# Edits to an antibody Fv against an Actinomycetes cold-shock protein

The target was a cold-shock protein from Actinomycetes: MPTGRVKWYDVEKGFGFLSQDEGEDVYVRSSALPKGVEALKPGQRVEFGMAAGRRGPQALSLKLLEPPPSVRGGQARKEPAAHPRQAPDDLHGMIEDMITLLEAKVQPDLRRGKYPDRKTAQRIAEVVRGVARELDQ

The starting Fv, numbered sequentially along each chain, was: VH: QVQLVQSGAEVKKPGSSVKVSCKASGYTFTDYAMSWVRQAPGQGLEWIGGIRPDTGSTNYNAKFQGRVTITVDKSTTTAYMELSSLRSEDTAVYFCARGRSYYKTDNKLVWGQGTTVTVSS VL: DIQMTQSPSSLSASVGDRVTITCKASQSVFFLVAWYQQKPGKAPKFLIYAALLSASGVPDRFSGSGSGTDFTLTISSLQPEDFATYFCQQYRNGRWTFGQGTKLEIK

Folding the sequences together gives this model.
Amino acid sequence: MPTGRVKWYDVEKGFGFLSQDEGEDVYVRSSALPKGVEALKPGQRVEFGMAAGRRGPQALSLKLLEPPPSVRGGQARKEPAAHPRQAPDDLHGMIEDMITLLEAKVQPDLRRGKYPDRKTAQRIAEVVRGVARELDQ
Amino acid sequence: QVQLVQSGAEVKKPGSSVKVSCKASGYTFTDYAMSWVRQAPGQGLEWIGGIRPDTGSTNYNAKFQGRVTITVDKSTTTAYMELSSLRSEDTAVYFCARGRSYYKTDNKLVWGQGTTVTVSS
Amino acid sequence: DIQMTQSPSSLSASVGDRVTITCKASQSVFFLVAWYQQKPGKAPKFLIYAALLSASGVPDRFSGSGSGTDFTLTISSLQPEDFATYFCQQYRNGRWTFGQGTKLEIK
């Protein structure tokens, strides 16, 4: 069965669209939602049947593969948060420390036409990736 | 020069309260967080909580929630930590410590000299 | 809250020795770790922050390393004034936690 993600869903109008892992966007009506599901949220992973409709492909028998961002439907399966987001003040401080690290540990060598040593470069790269992940949430 | 000067030693009975002061000088008081940390005899350091002086926003260690109040007086550039319902295990040296700036890349952490609080019958 | 587990709890060494103290976080603190030196009856003295950066006035023999959950403080050649207790601290957010300390004693 095809899988994809919810692109958007309008609860008031009772329809939306899914993006497929491969293929064109798929129309979904409220009638295709699982029992007990009143709405879909953007980004939810879904599995669905497909049929041809007048407006292109249409989803049948939609199944949620991931919980909504806030609440899982009637299922009592609780999953812990994998990575709590840094509060803005904390992210600001993290970025200030990263800037200081770059100026202290990287820029002096580069100004002299040298690369930082391999261990330093690896440690700094890990710092930058950490900040990038926090910004990209 | 950045300085944190704390109030003097206190001897208290169980069930009472203590309020320790921390006078800051040599920097813009409202630009930096202020934290409180304690150290029981022969023990390590324990974070109590902190305050953002510009907004008054506080954050407390759950262990102390309900017993601790951290405040500031911006006009005297002084931070306060009040701990109520004192117990013998609250006997410790209490430190104020300047945290991270909210507005600058200045990362100089500064500690007060410490205030000994003894809780005994 | 994030726990910081420090090892060893005590260490005997001689002047001139290289010493390494480790600290492990119960969850990622990225690079947001500080190290402190404390002598009896004194406030902690700031040594290292951001895992790698020396605080102002700290001798070059003190260095830090690590990221994520595993961190080290290294003293490359012990001096007589370095015998003290050392603490790590995470400051990933405003909710600080400290390692239990490592007492460094003269052999």
């Amino acid at each position: 069965m095809p899988t994809g993600r919810v692109k958007w869903y309008d609860v008031e109008k009772g329809f939306g669209f899914l993006s497929q892992d491969e293929g064109e966007d798929v129309y979904v009506r409220s009638s295709a939602l699982p029992k007990g599901v009143e709405a879909l949220k953007p980004g939810q992973r879904v599995e669905f049947g497909m049929a041809a409709g007048r407006r292109g492909p249409q989803a049948l028998s939609l199944k949620l593969l991931e919980p909504p961002p806030s609440v899982r439907g009637g299922q009592a399966r609780k999953e812990p948060a994998a990575h709590p987001r840094q509060a803005p003040d904390d992210l600001h401080g993290m970025i200030e420390d990263m800037i200081t690290l770059l100026e202290a540990k990287v820029q002096p060598d580069l100004r002299r036409g040298k690369y930082p040593d391999r261990k330093t470069a690896q440690r700094i790269a890990e710092v930058v990736r950490g900040v990038a992940r926090e910004l990209d949430q | 020069q950045v300085q944190l000067v704390q109030s003097g030693a206190e001897v208290k009975k169980p069930g009472s309260s203590v309020k320790v002061s921390c006078k800051a000088s040599g920097y813009t008081f409202t630009d930096y967080a202020m934290s409180w940390v304690r150290q029981a005899p022969g023990q390590g350091l324990e974070w109590i909580g902190g305050i953002r002086p510009d907004t008054g926003s506080t954050n407390y260690n759950a262990k102390f929630q309900g017993r601790v109040t951290i405040t500031v007086d911006k006009s005297t550039t002084t931070a306060y930590m009040e701990l109520s319902s004192l117990r013998s295990e609250d006997t410790a040296v209490y430190f104020c410590a300047r945290g991270r700036s909210y507005y600058k890349t200045d990362n100089k952490l500064v500690w007060g000299q410490g205030t000994t609080v003894t809780v005994s019958s | 809250d994030i726990q910081m587990t420090q090892s060893p709890s005590s260490l005997s060494a001689s002047v001139g020795d290289r010493v390494t103290i480790t600290c492990k976080a119960s969850q990622s603190v990225f690079f947001l770790v500080a190290w402190y030196q404390q002598k009896p009856g004194k406030a902690p003295k700031f040594l290292i922050y951001a895992a790698l950066l020396s605080a102002s006035g700290v001798p070059d023999r003190f260095s830090g390393s690590g990221s994520g959950t595993d961190f080290t403080l290294t003293i490359s050649s012990l001096q007589p004034e370095d015998f003290a207790t050392y603490f790590c601290q995470q400051y990933r957010n405003g909710r600080w936690t400290f390692g239990q300390g490592t007492k460094l004693e003269i052999k």

All structures and binding outcomes are computed predictions, with no experimental measurements behind them.

Round 1. The heavy-chain Asn107Pro variant was predicted to engage the target about as strongly as the starting design, which remained the incumbent. Neither asparagine nor proline made a persistent target contact from this CDR-H3 position, and the loop apparently tolerated proline's constrained backbone.

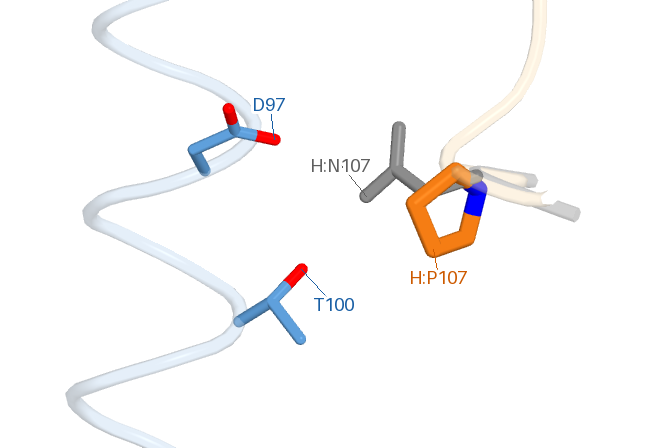
Heavy-chain Asn107Pro, with the old side chain in gray, the new one in orange, and target Asp97 and Thr100 in blue. Only one of the repeated predictions is pictured each time, with dashes for its possible hydrogen bonds; only those that persist from model to model count as bonds in the text.

Round 2. Light-chain Phe31Ile was predicted to reduce affinity sharply relative to the incumbent and was dropped. The CDR-L1 phenylalanine had rested against target Met94, Asp97, Met98, Leu101 and Val127, a largely hydrophobic helical surface. The variant could not be placed reliably on the target, but a smaller, branched isoleucine plausibly covered less of this patch than the ring did.

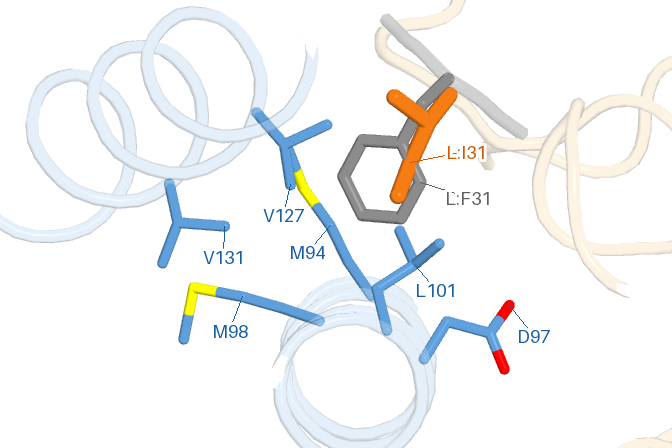
Light-chain Phe31Ile, overlaid on the earlier pose, with target Met94, Asp97, Met98, Leu101, Val127 and Val131.

Round 3. In the modelled complex, light-chain Leu52Lys caused a large loss of binding and was rejected. The CDR-L2 leucine had lain against target Leu101 and Arg123. No dependable binding arrangement emerged for lysine, whose positive charge probably suited neither the nonpolar neighbor nor the like-charged one.

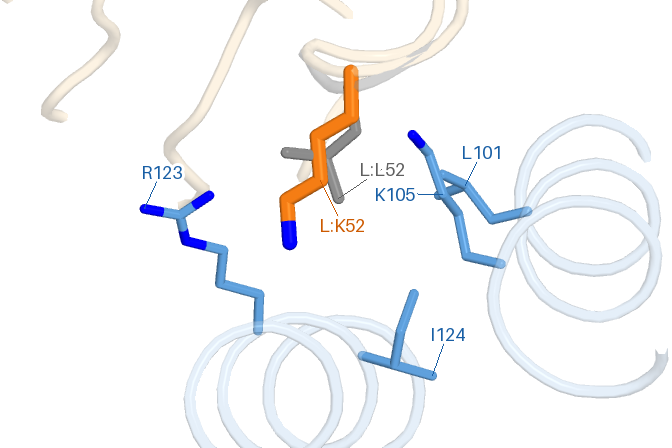
Light-chain Leu52Lys, overlaid on the earlier pose, with target Leu101, Lys105, Arg123 and Ile124.

Round 4. The light-chain Phe30Ile variant was computed to bind more favorably than the incumbent and replaced it. At this CDR-L1 position, phenylalanine had contacted target Met94 and Glu134, whereas isoleucine sat against target Gly130 and Glu134. Light-chain Arg92 gained a salt bridge to target Glu134, while light-chain Ala50 lost contact with target Leu101. The more compact side chain may have fitted closer to the helix at the glycine and left room for the new charge pair.

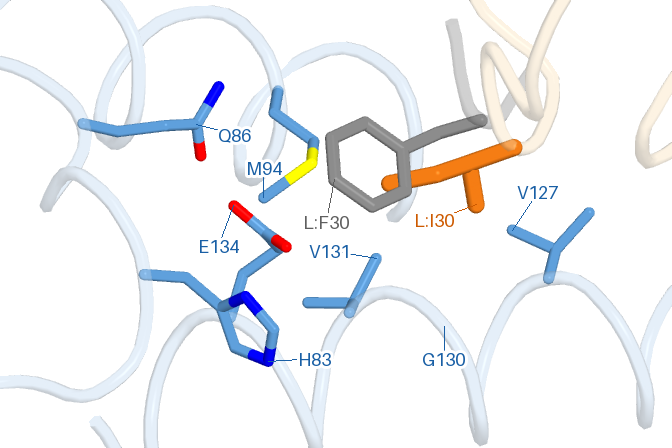
Light-chain Phe30Ile with target Met94, Val127, Gly130, Val131 and Glu134.

Round 5. Against the incumbent, now carrying light-chain Ile30, heavy-chain Arg100Gly was far worse in predicted binding and was discarded. The CDR-H3 arginine had lain over target Gly93, hydrogen-bonded to its backbone and formed a salt bridge with target Asp97. Glycine kept none of these interactions, and packing against target Asp97 passed from light-chain Tyr49 to light-chain Leu32. Losing the arginine's anchorage was the likely cause.

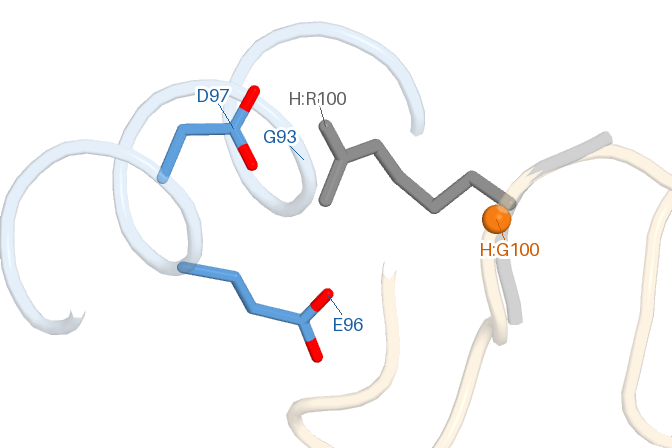
Heavy-chain Arg100Gly with target Gly93, Glu96 and Asp97.

Round 6. Taken alone, heavy-chain Lys108Arg was expected to leave binding about as tight as the incumbent's, and it was not adopted. Neither basic side chain held a lasting target contact from this CDR-H3 position. Heavy-chain Arg100 lost its hydrogen bond to the backbone of target Gly93, at no evident cost.

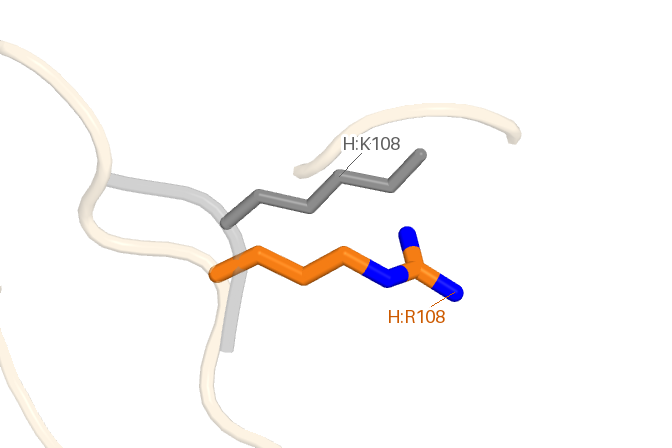
Heavy-chain Lys108Arg, with no target residue near enough to be drawn.

Round 7. The light-chain Arg92His variant engaged the target about as strongly as the incumbent in the predictions, so arginine stayed. The salt bridge from this CDR-L3 position to target Glu134 gave way to glancing contacts with target Gln86 and Glu134. The bridge therefore seemed dispensable, and unlikely to explain the gain in round 4 by itself.

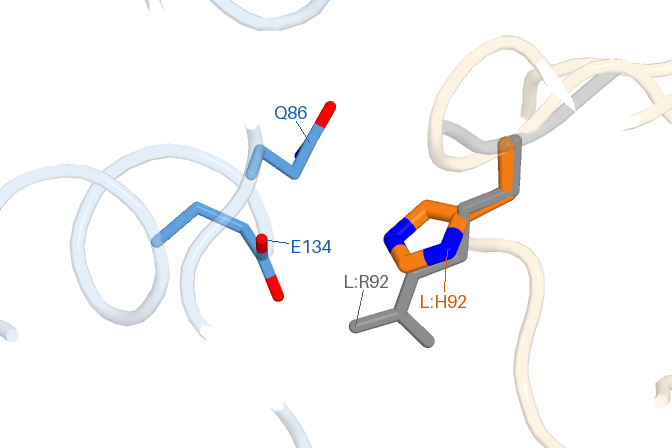
Light-chain Arg92His with target Gln86 and Glu134.

Round 8. Heavy-chain Lys108Glu was predicted to roughly preserve affinity, and the incumbent stood. Glutamate, like lysine and arginine, formed no stable contact with the target. Tolerance of either charge suggested that this position lay outside the binding surface.

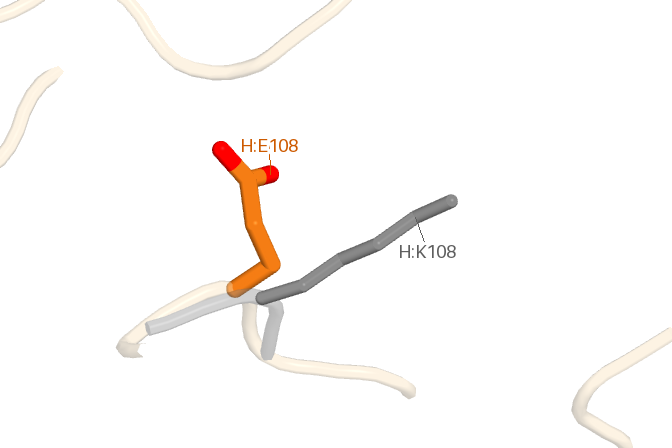
Heavy-chain Lys108Glu, with no target residue within drawing distance.

Round 9. Light-chain Tyr49His brought a loss of modelled binding relative to the incumbent and was not kept. This framework tyrosine had pressed against target Asp97, which histidine only grazed. The smaller, more polar ring presumably filled the space less well.

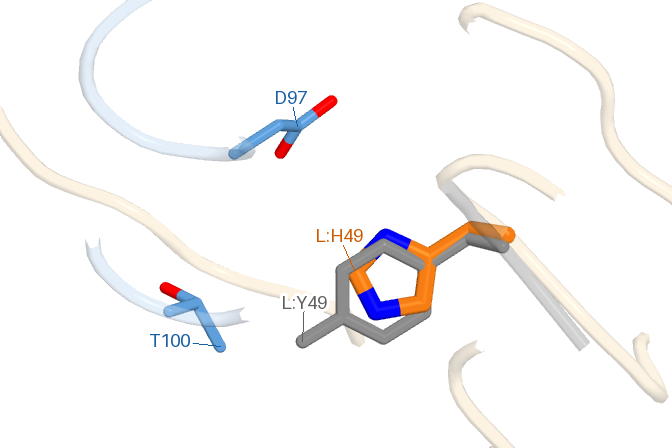
Light-chain Tyr49His with target Asp97 and Thr100.

Round 10. In the computed complex, the heavy-chain Arg100Ala variant bound far less favorably than the incumbent and was rejected. Alanine lost the contacts with target Gly93 and the salt bridge to target Asp97. Because alanine and glycine both fared badly, the missing long, charged side chain was a likelier explanation than glycine's flexibility.

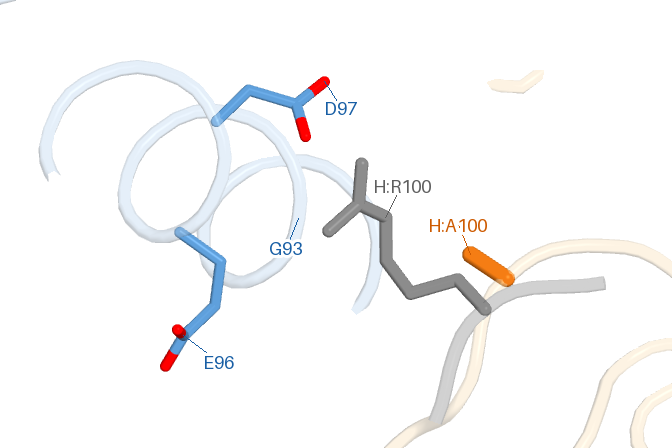
Heavy-chain Arg100Ala with target Gly93, Glu96 and Asp97.

Round 11. Set against the incumbent, light-chain Phe31Arg was much worse in predicted affinity and was dropped. Phenylalanine had covered target Met94, Asp97, Met98, Leu101, Val127 and, in this incumbent, Val131. The arginine variant yielded no trustworthy placement. Together with round 2, this suggested that the patch needed a broad, nonpolar ring, since neither a smaller hydrophobic side chain nor a long charged one could substitute.

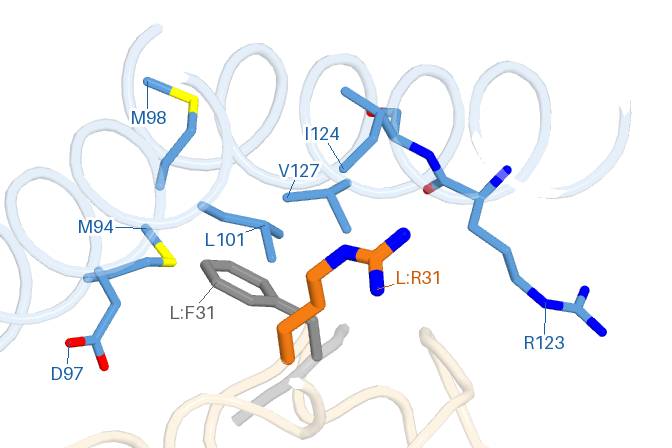
Light-chain Phe31Arg, overlaid on the earlier pose, with target Met94, Asp97, Met98, Leu101 and Val127.

Round 12. On its own, light-chain Asn93Arg was expected to give binding about as tight as the incumbent's, and it was not carried forward. The CDR-L3 asparagine had touched and hydrogen-bonded to target Gln86, a loop residue. Arginine kept that packing but exchanged the hydrogen bond for a salt bridge to target Glu134. Light-chain Ile30 gained contact with target Met94, while light-chain Gly94 lost its backbone hydrogen bond to target Asp90. These gains and losses may have cancelled.

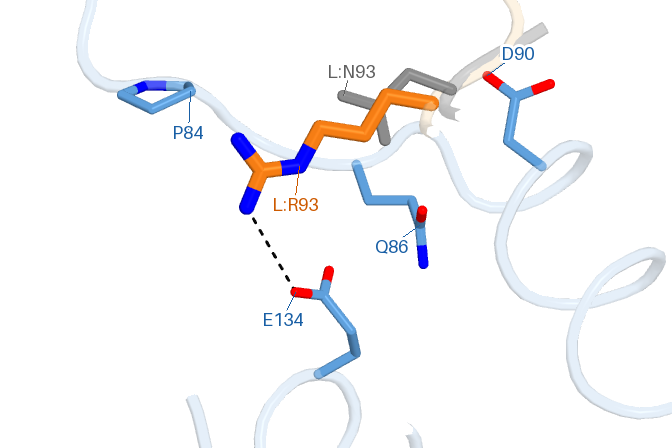
Light-chain Asn93Arg with target Pro84, Gln86, Asp90 and Glu134.

Round 13. The heavy-chain Thr105Arg variant was predicted to engage the target more strongly than the incumbent and took its place. The CDR-H3 threonine had only brushed target Glu96. Arginine lay along target Glu96, Ile99 and Thr100 and formed salt bridges with target Glu96 and Glu103. Its reach and positive charge appeared to suit this acidic stretch of helix, outweighing the loss of packing between light-chain Tyr49 and target Asp97.

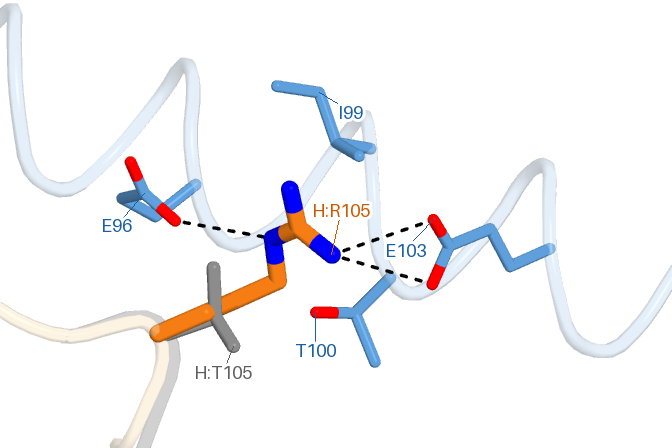
Heavy-chain Thr105Arg, with the old binder overlaid on the new pose, beside target Glu96, Ile99, Thr100 and Glu103.

Round 14. Light-chain Tyr49Pro was predicted to reduce affinity greatly compared with the new incumbent and was discarded. Tyrosine by now made only marginal contact with target Asp97 and Thr100. Proline held no consistent contact, and the binder shifted on the target. The lost contacts seemed too slight to explain the drop, and proline may instead have distorted the framework leading into CDR-L2.

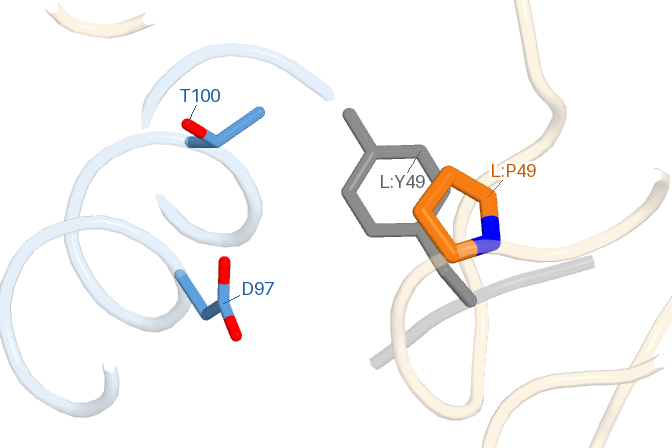
Light-chain Tyr49Pro with target Asp97 and Thr100.

Round 15. Light-chain Tyr49Phe made little difference to modelled binding, and the incumbent was retained. Phenylalanine skimmed target Asp97 and Thr100 just as tyrosine had. The hydroxyl thus appeared unnecessary, while the histidine and proline results pointed to a role for the six-membered aromatic ring, perhaps in supporting neighboring loops.

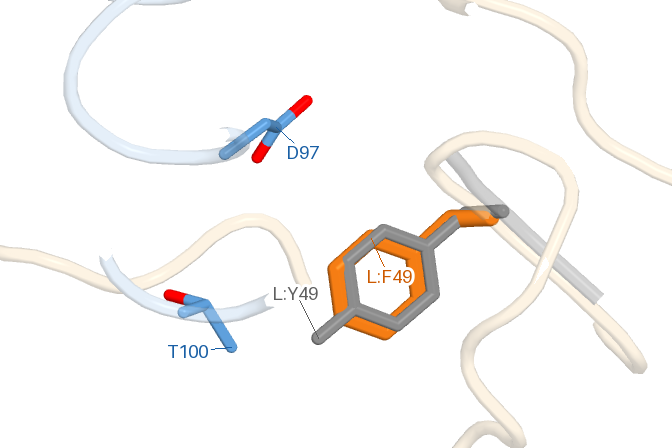
Light-chain Tyr49Phe with target Asp97 and Thr100.

The best design overall carried light-chain Phe30Ile + heavy-chain Thr105Arg. It was predicted to bind far better than the starting design, and its interface was modelled with moderate confidence. Its sequence was: VH: QVQLVQSGAEVKKPGSSVKVSCKASGYTFTDYAMSWVRQAPGQGLEWIGGIRPDTGSTNYNAKFQGRVTITVDKSTTTAYMELSSLRSEDTAVYFCARGRSYYKRDNKLVWGQGTTVTVSS VL: DIQMTQSPSSLSASVGDRVTITCKASQSVIFLVAWYQQKPGKAPKFLIYAALLSASGVPDRFSGSGSGTDFTLTISSLQPEDFATYFCQQYRNGRWTFGQGTKLEIK

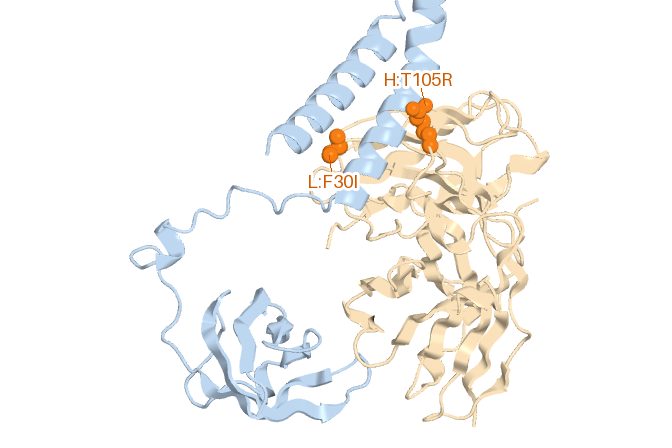
The final complex, with the target in pale blue, the binder in pale orange, and the side chains that differ from the start as orange spheres.

The predictions favored a binder that met the target's acidic helical surface with long, positive side chains and its hydrophobic patch with well-fitted nonpolar ones. In CDR-H3, this meant heavy-chain Arg100 against target Asp97 and heavy-chain Arg105 against target Glu96 and Glu103. The nonpolar surface called for aromatic light-chain Phe31 over target Met94, Met98, Leu101, Val127 and Val131, aliphatic light-chain Leu52 beside target Leu101, and compact light-chain Ile30 at target Gly130. Either tyrosine or phenylalanine served at light-chain position 49.

The predictions disfavored truncating heavy-chain Arg100, putting positive charge at light-chain positions 31 or 52, and removing the six-membered ring at light-chain positions 31 or 49. Salt bridges were not uniformly valuable: losing or adding one between CDR-L3 and target Glu134 left predicted binding about the same.